# An antibody Fv against a four-helix bundle

## The starting interface

The starting design is an antibody Fv that lies across the helices of a four helix bundle protein from an Acidobacteriota bacterium, with its light chain reaching the target's N-terminal segment. All structures and outcomes described here are unverified predictions from a computed model.

Target: MAILTDLVVWQLADELRNEVFRLVGAERVHGDFRFRDQIRSAVSGVAANIAEGYGRRSHAEFARFLDFAMGSLRETENWLLDGAARGYWTSKQTSSAKLLCKRLTVALNNLRKYLRSTQTP

Starting design: VH: EVQLVESGGGLVQPGGSLRLSCAASGFTLSDYSMHWVRQAPGKGLEWVSAIDAALGLTYYADSVKGRFTISRDNSKNTLYLQMNSLRAEDTAVYYCARDDFNSPPGYLSLDVWGQGTLVTVSS VL: DIQMTQSPSSLSASVGDRVTITCQASQDFFIIINWYQQKPGKAPKLLIYDSSNLHTGVPSRFSGSGSGTDFTFTISSLQPEDIATYYCQQWFYMPLTFGQGTKVEIK

Co-folded model of the target and the binder:
């Protein structure tokens, strides 16, 4: 039986979370506790909302939680831009996180489209 | 023109090793997740391994885990599969394939395939 | 792992016939599939992605449908160039898994 950690979109969200946690572990970020707390919360919300939706009984409810996951993803992207503006990272240092955000956006959009097209009454 | 060309296949004894290469042209290999898929003679397709675009994280089928290693060399735009401790059941045509997540068809749809390279594991 | 079972394993049909292939997943939760065509001696080619969407350049006689655990691939009017083995592949769960294939031949 497939479990949450087998889920492709969850694995992508977990990858993004680990990369963001690595970025905020950088020495330049160390003392900015509020920034670290905010971006960690946002990126963790991506995986958390996927997990919550996966536990629901309906395609419609799953799709709704993927909307929430998308929101957390957009917030994460904003904090990545903000951290770059604060001088914490170069564009090159955030390139993997940005690519994961792009991949996750596509995966979430495709899954939401699929779930809505296959909703049961 | 987008192309994948595999090479490095051949005859190898059980317990031996072989390294497959997959040269990419017309696109930057590191922008995509890349996969190896194999097909035993007269049989169906079996997913073997993947390396993701972002972090280079690697994934393996249980049947090859611990024996095969996927890797890439971005400066040569080339994907590799290092196969160790080869067994008769590893005999197959090995394909490399591209996973395009940026546009339709979307995530984990293998939109470009090479023509394959044959690996034969036999005494 | 999610097992994908195709039916039939092989079929023969006449040019112009409607051909239907089914693919069933071993788990009845969220499954999304792609369909591939492999002509003899050639590499597989993506035809249908995310259960029902035609890949660029694929003739409109090919279609896919289904959800849950039961998926259908249809060739509305079989052509001589459609001689191939067809594979379903799920992507929702890792590892990726393929059906065993359906060989289509012309009578």

Binder residues carry the prefix H: (heavy chain) or L: (light chain), and target residues carry none. Numbering runs sequentially along each chain rather than following an antibody scheme.

CDR-L3 runs alongside the target's N-terminus, where L:F92 and L:M94 form backbone hydrogen bonds with V8 and D6. CDR-L1 covers a largely hydrophobic patch that includes Y54, F62, Y114 and L115. CDR-H2 meets the charged E15, E19 and R103, while CDR-H3 spans the surface from V8 to K102. Each design is built on the running best and compared with it.

## CDR-L3 and the heavy-chain loops

Design 1 is H:A54S/L:Y93I. H:A54 rests against S96, L99 and L100, while L:Y93 covers A2, D6 and L7 and hydrogen-bonds to Y54. Once these mutations are in the sequence, predicted affinity is lower. No reliable binding geometry emerges. Losing the ring may cost surface coverage, or serine may suit the leucines poorly.

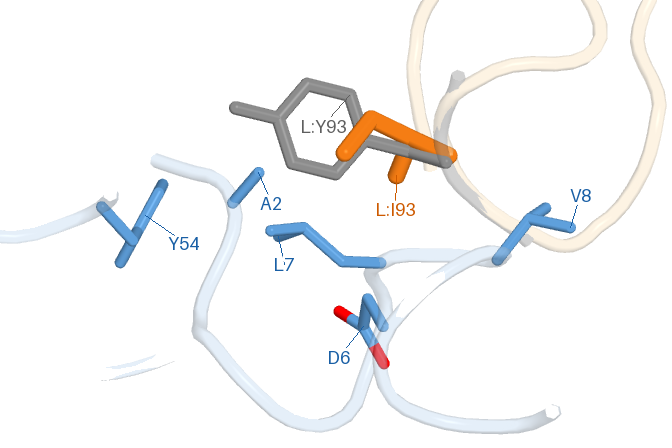
L:Y93I near target A2, D6, L7 and Y54, with the old side chain gray, the new one orange and the target's residues blue. Each close-up shows one of several predicted models, with close polar atoms joined by dashes; some don't hold up in repeat predictions, and the text doesn't count them.

Design 2 is H:L108M/L:F92I. H:L108 touches V8, and the L:F92 ring contacts L7, F62 and L111. On evaluation, this binder is predicted to bind about as strongly as the running best, which stays in place. Methionine only grazes V8. Isoleucine retains L111 and the backbone bond to V8, suggesting that the full ring is dispensable.

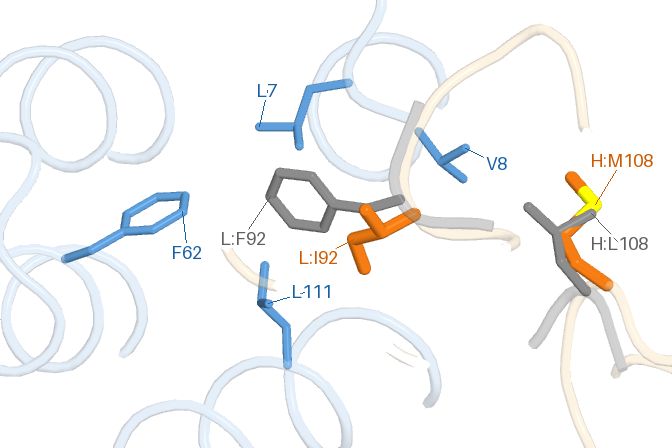
L:F92I and H:L108M beside target L7, V8, F62 and L111.

Design 3 is H:D52S/H:L57F/H:Y107W. H:D52 forms a salt bridge with R103 but sits near the like-charged E15. H:L57 leans on E15, and H:Y107 on V8, L12 and A107. The combination likely makes the binder neither tighter nor looser, and is not retained. Tryptophan adds V9 and phenylalanine still meets E15, but H:A54 loses its backbone bond to S96. Serine removes both an attraction and a repulsion, so gains and losses may cancel.

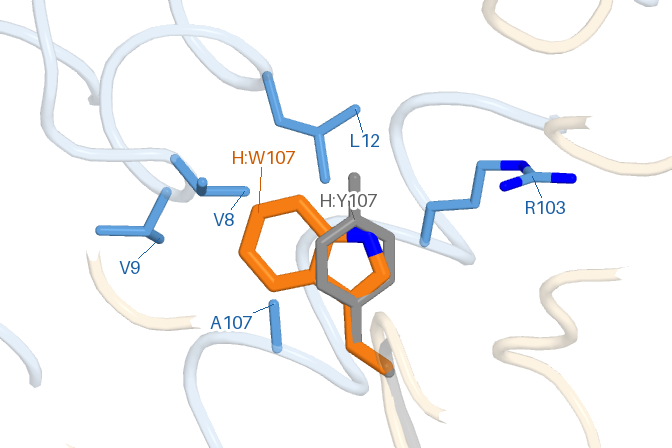
H:Y107W among target V8, V9, L12 and A107.

Design 4 is H:L57Y/L:F29E/L:F92W. H:L57 contacts E15, L:F29 has no stable partner, and L:F92 sits among L7, F62 and L111. Modelled affinity decreases relative to the running best, and the complex cannot be placed with confidence. Tryptophan may crowd its site, or a charge may disturb CDR-L1.

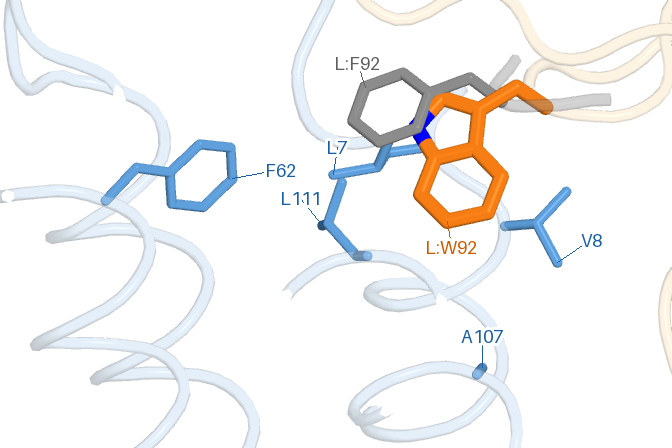
L:F92W with target L7, V8, F62 and L111.

Design 5, H:L55E/L:Y93N, replaces the leucine lying against E19 and L100 and the tyrosine covering A2, D6 and L7. Against the running best, it likely loses on binding by a wide margin. Its orientation is uncertain, but glutamate would plausibly be repelled by E19, and asparagine offers little of the ring's nonpolar surface.

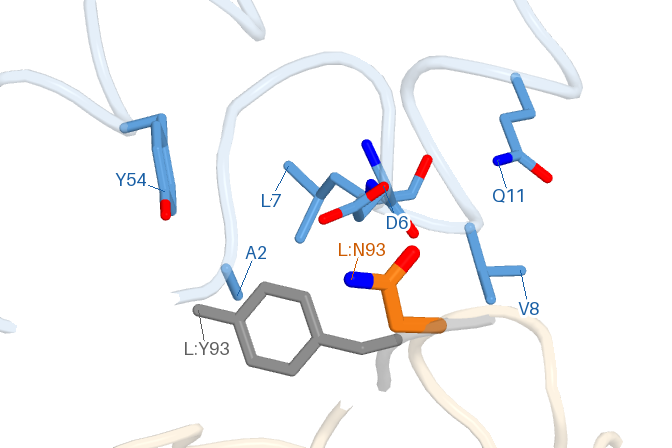
L:Y93N, laid onto the earlier design's pose, near target A2, D6, L7 and Y54.

Design 6, L:F29K/L:F92Y, again changes the unengaged L:F29 and the ring beside L7, F62 and L111. With these mutations, affinity will probably decrease sharply. No dependable complex is obtained. As in design 4, a charge at L:29 accompanies a larger, more polar ring at L:92, so either could be responsible.

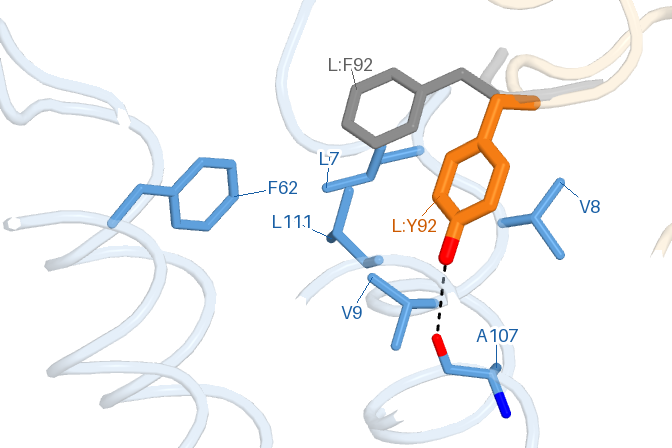
L:F92Y with target L7, V8, F62 and L111.

## CDR-L1, CDR-H3 and their neighbors

Design 7 is H:P105A/L:F30L. H:P105 just brushes N110, whereas L:F30 contacts Y54, H59, F62 and L115. With both mutations in the sequence, predicted affinity is higher, and this becomes the running best. Alanine makes no lasting contact. Leucine keeps Y54 and F62 and reaches L7 and Y114, while the contacts of L:F92 with F62 and L:S67 with T118 disappear. A smaller hydrophobic group may settle better into this patch, although removing proline could also help by relaxing CDR-H3.

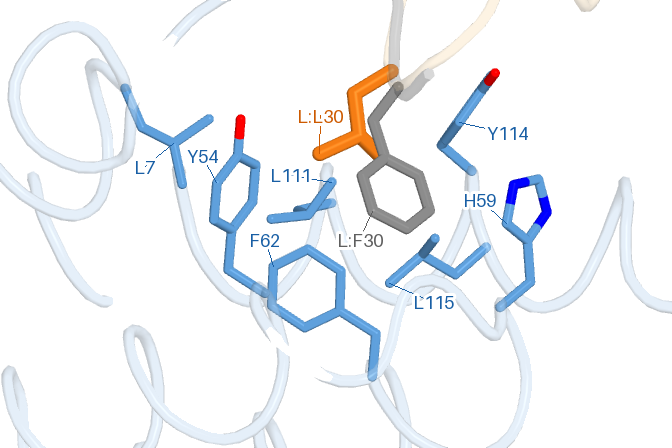
L:F30L amid target L7, Y54, H59, F62, Y114 and L115.

Design 8 is H:F101Y/H:N102Q. In the running best, H:F101 lies against R103, and H:N102 skims K102, R103 and V106. This binder is computed to bind about as strongly, and is set aside. Tyrosine keeps the R103 contact and glutamine stays peripheral, so the added atoms apparently find little to do.

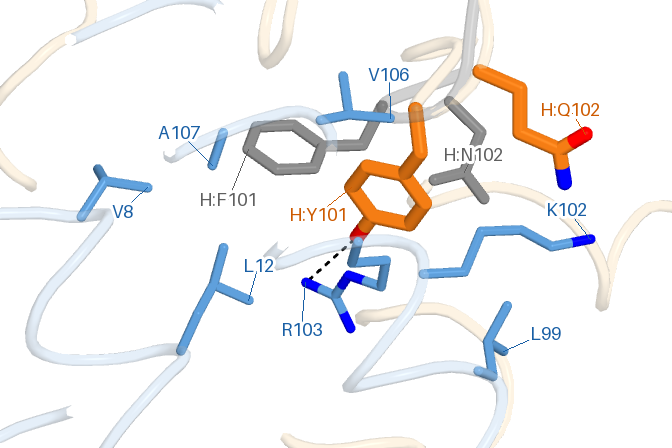
H:F101Y and H:N102Q facing target K102, R103 and V106.

Design 9 is L:Y93M/L:M94D. L:Y93 covers A2, D6 and L7, while L:M94 touches V8 and bonds to the D6 backbone. The pair likely makes a much looser binder, with no well-defined binding mode. Aspartate would bring negative charge close to D6 and remove nonpolar cover from V8. The ring at L:93 is also lost again.

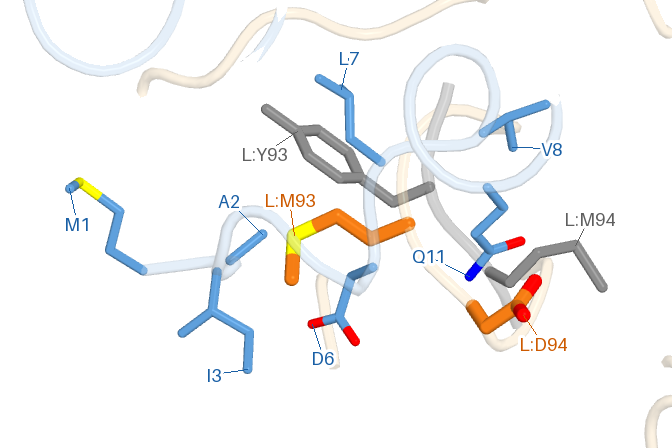
L:Y93M and L:M94D, laid onto the earlier design's pose, beside target A2, D6, L7 and V8.

Design 10 is H:Y59L/L:L30E. H:Y59 hydrogen-bonds to E15, and L:L30 nestles among L7, Y54, F62 and Y114. Predicted affinity falls far below that of the running best, and the docking becomes unreliable. Burying a carboxylate in a hydrophobic patch is a plausible cause, perhaps compounded by the loss of the tyrosine's bond.

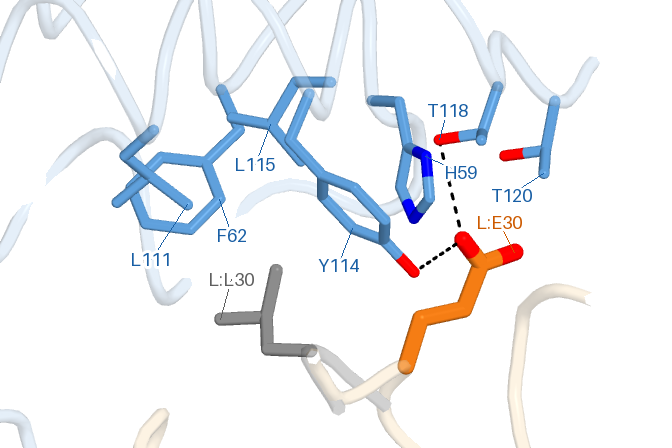
L:L30E near target H59, F62, L111, Y114 and L115.

## CDR-H2 and the target's N-terminal region

Design 11 is H:L57R/L:M94L. H:L57 rests on E15, and L:M94 on V8. Against the running best, this design likely wins on binding, and both mutations are carried forward. Arginine still lies along E15, but adds a salt bridge to D14 and hydrogen bonds to the side chain and backbone of Q11. H:Y59 trades its E15 bond for contact with Q11. L:L94 reproduces methionine's contacts, so the positive charge on this acidic helix is the likelier source of the gain.

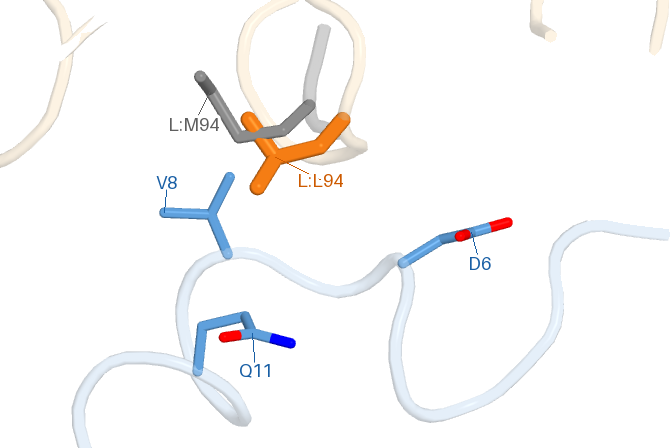
L:M94L next to target D6, V8 and Q11.

Design 12 is H:S33H/H:G56S. At this stage H:S33 only lightly touches R103, as H:G56 does E15. With these changes, affinity will probably decrease. Histidine presses against R103, the new serine finds no steady partner, and H:Y59 leaves Q11. Replacing glycine may strain CDR-H2, but the contacts do not settle the cause.

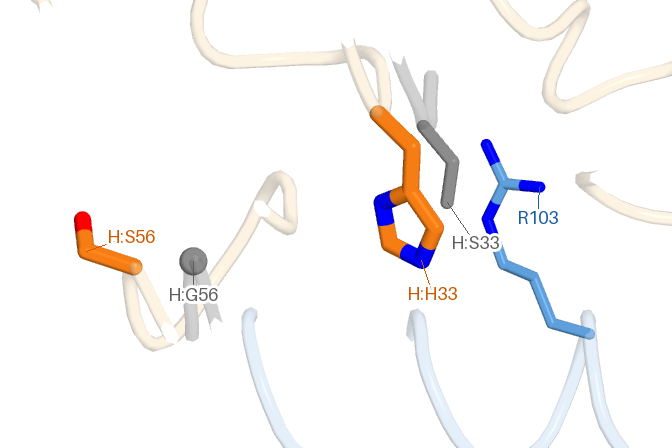
H:S33H and H:G56S, with target R103.

Design 13 is L:W91L/L:Y93F/L:L94I. L:W91 grazes V8, L:Y93 contacts A2, D6, L7 and Y54, and L:L94 holds D6 and V8. Once all three are in the sequence, expected affinity is higher, making this the running best. Phenylalanine and isoleucine preserve their predecessors' contacts, while L:L91 has no steady ones. L:I2 now meets A2 and L:L30 meets Y114, though H:A54 leaves L100. Trimming the tryptophan may let the loop seat better, but no single mutation can be credited.

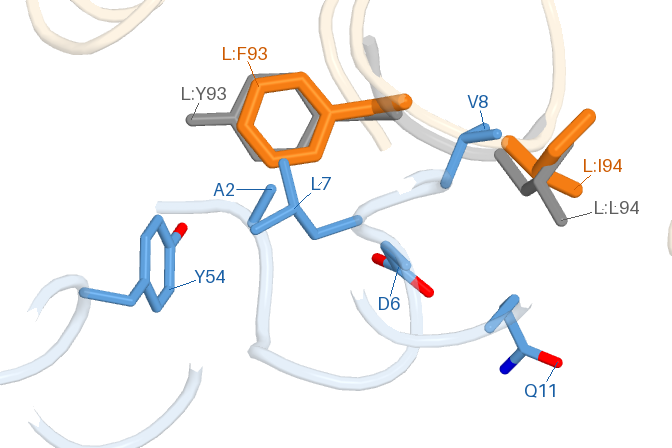
L:Y93F and L:L94I along target A2, D6, L7, V8 and Y54.

## Across the light- and heavy-chain contacts

Design 14 is L:I32H/L:I94L. L:I32 lies against Y114, and L:I94 against V8, with its backbone bonded to D6. This binder is predicted to bind more weakly than the running best. Both replacements keep the same partners, so the contacts leave the loss unexplained. Histidine may be too polar for its site, or L:94 may prefer isoleucine's shape.

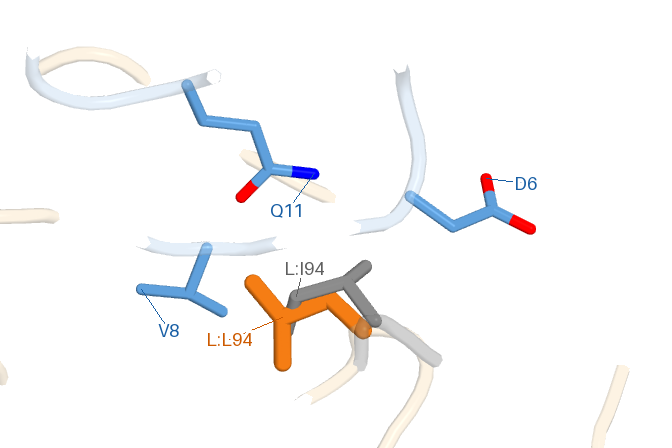
L:I94L beside target D6, V8 and Q11.

Design 15 is H:R57K/H:G106D/L:F93T. H:R57 engages Q11, D14 and E15, H:G106 skims N110, and L:F93 covers A2, D6, L7 and Y54. Together the mutations likely make a far looser binder, whose placement is unresolved. Lysine keeps the charge but offers a less extensive hydrogen-bonding group, aspartate may distort CDR-H3, and threonine removes the ring. Any of these could contribute.

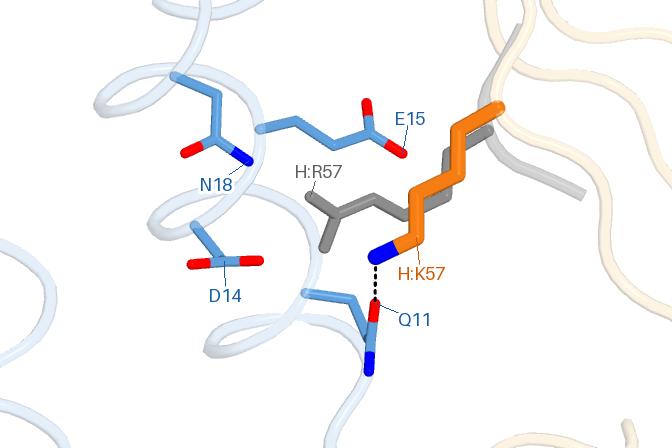
H:R57K opposite target Q11, D14, E15 and N18.

Design 16 is H:S33A/H:L55F/L:F29L. In the running best, H:S33 hydrogen-bonds to R103, H:L55 spans E15, E19, S96 and L100, and L:F29 now contacts target Y54, R57, H59 and F62. Computed affinity decreases. Alanine loses the hydrogen bond, and H:F55 exchanges E15 and L100 for R22. L:L29 only brushes H59 and Y114. Despite a few gains nearby, including a backbone bond from L:L30 to Y114, the poorer fit at L:29 and H:55 probably dominates.

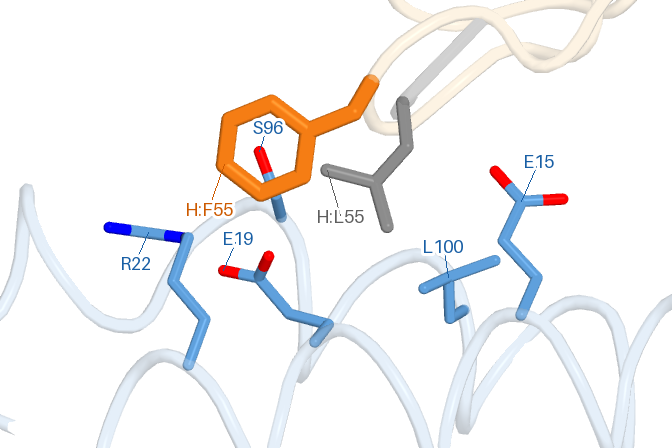
H:L55F among target E15, E19, R22, S96 and L100.

Design 17 is H:S33L/L:F92L. H:S33 bonds to R103, and L:F92 contacts L111 and Y114. Against the running best, this design likely ties on binding, and is not adopted. H:L33 has no stable partner, suggesting that the serine's bond is not essential. L:L92 retains L111 and the V8 backbone bond, much like isoleucine in design 2, although both it and L:L30 lose Y114.

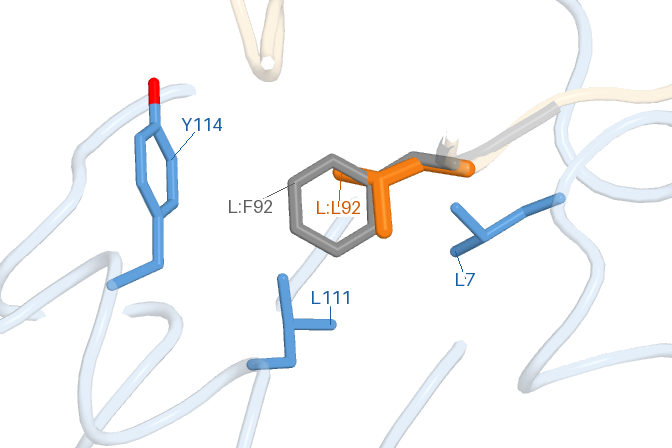
L:F92L near target L7, L111 and Y114.

## The interface as a whole

The overall best is design 13, which differs from the start by H:L57R/H:P105A/L:F30L/L:W91L/L:Y93F/L:M94I. It is predicted to bind far better than the starting design, with moderate confidence in the modelled interface.

Final design: VH: EVQLVESGGGLVQPGGSLRLSCAASGFTLSDYSMHWVRQAPGKGLEWVSAIDAALGRTYYADSVKGRFTISRDNSKNTLYLQMNSLRAEDTAVYYCARDDFNSPAGYLSLDVWGQGTLVTVSS VL: DIQMTQSPSSLSASVGDRVTITCQASQDFLIIINWYQQKPGKAPKLLIYDSSNLHTGVPSRFSGSGSGTDFTFTISSLQPEDIATYYCQQLFFIPLTFGQGTKVEIK

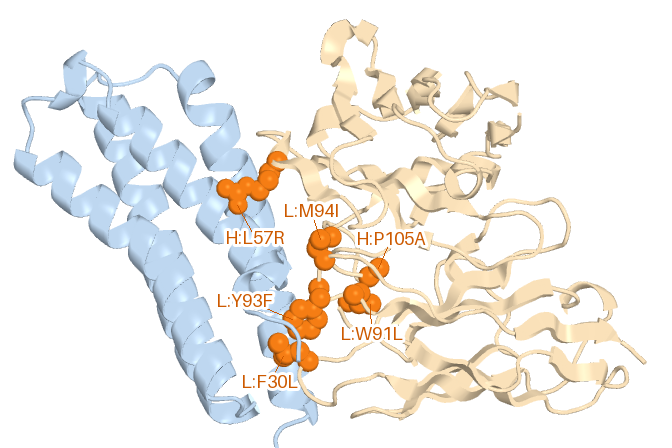
The final complex, with the target pale blue, the binder pale orange and the side chains that differ from the start as orange spheres.

Because mutations were always made in groups, preferences at single positions remain inferences. At the target's N-terminus, the predictions favor a CDR-L3 that keeps its backbone bonds to D6 and V8, with an aromatic ring at L:93 and a hydrophobic residue, isoleucine in the best design, at L:94. L:92 accepts phenylalanine, leucine or isoleucine. For the patch around Y54, F62 and Y114, they favor phenylalanine at L:29, leucine at L:30 and isoleucine at L:32.

On the heavy chain, the predictions favor arginine at H:57 facing Q11, D14 and E15, with tyrosine at H:59 beside it and leucine at H:55 reaching L100. Conservative changes at H:101, H:102, H:107 and H:108 appear tolerated but bring no evident benefit.

The changes to avoid are those found in designs with weaker predicted binding: charges at L:29 or L:30, acidic residues at H:55 or L:94 near the target's own carboxylates, tyrosine or tryptophan at L:92, and loss of the aromatic ring at L:93.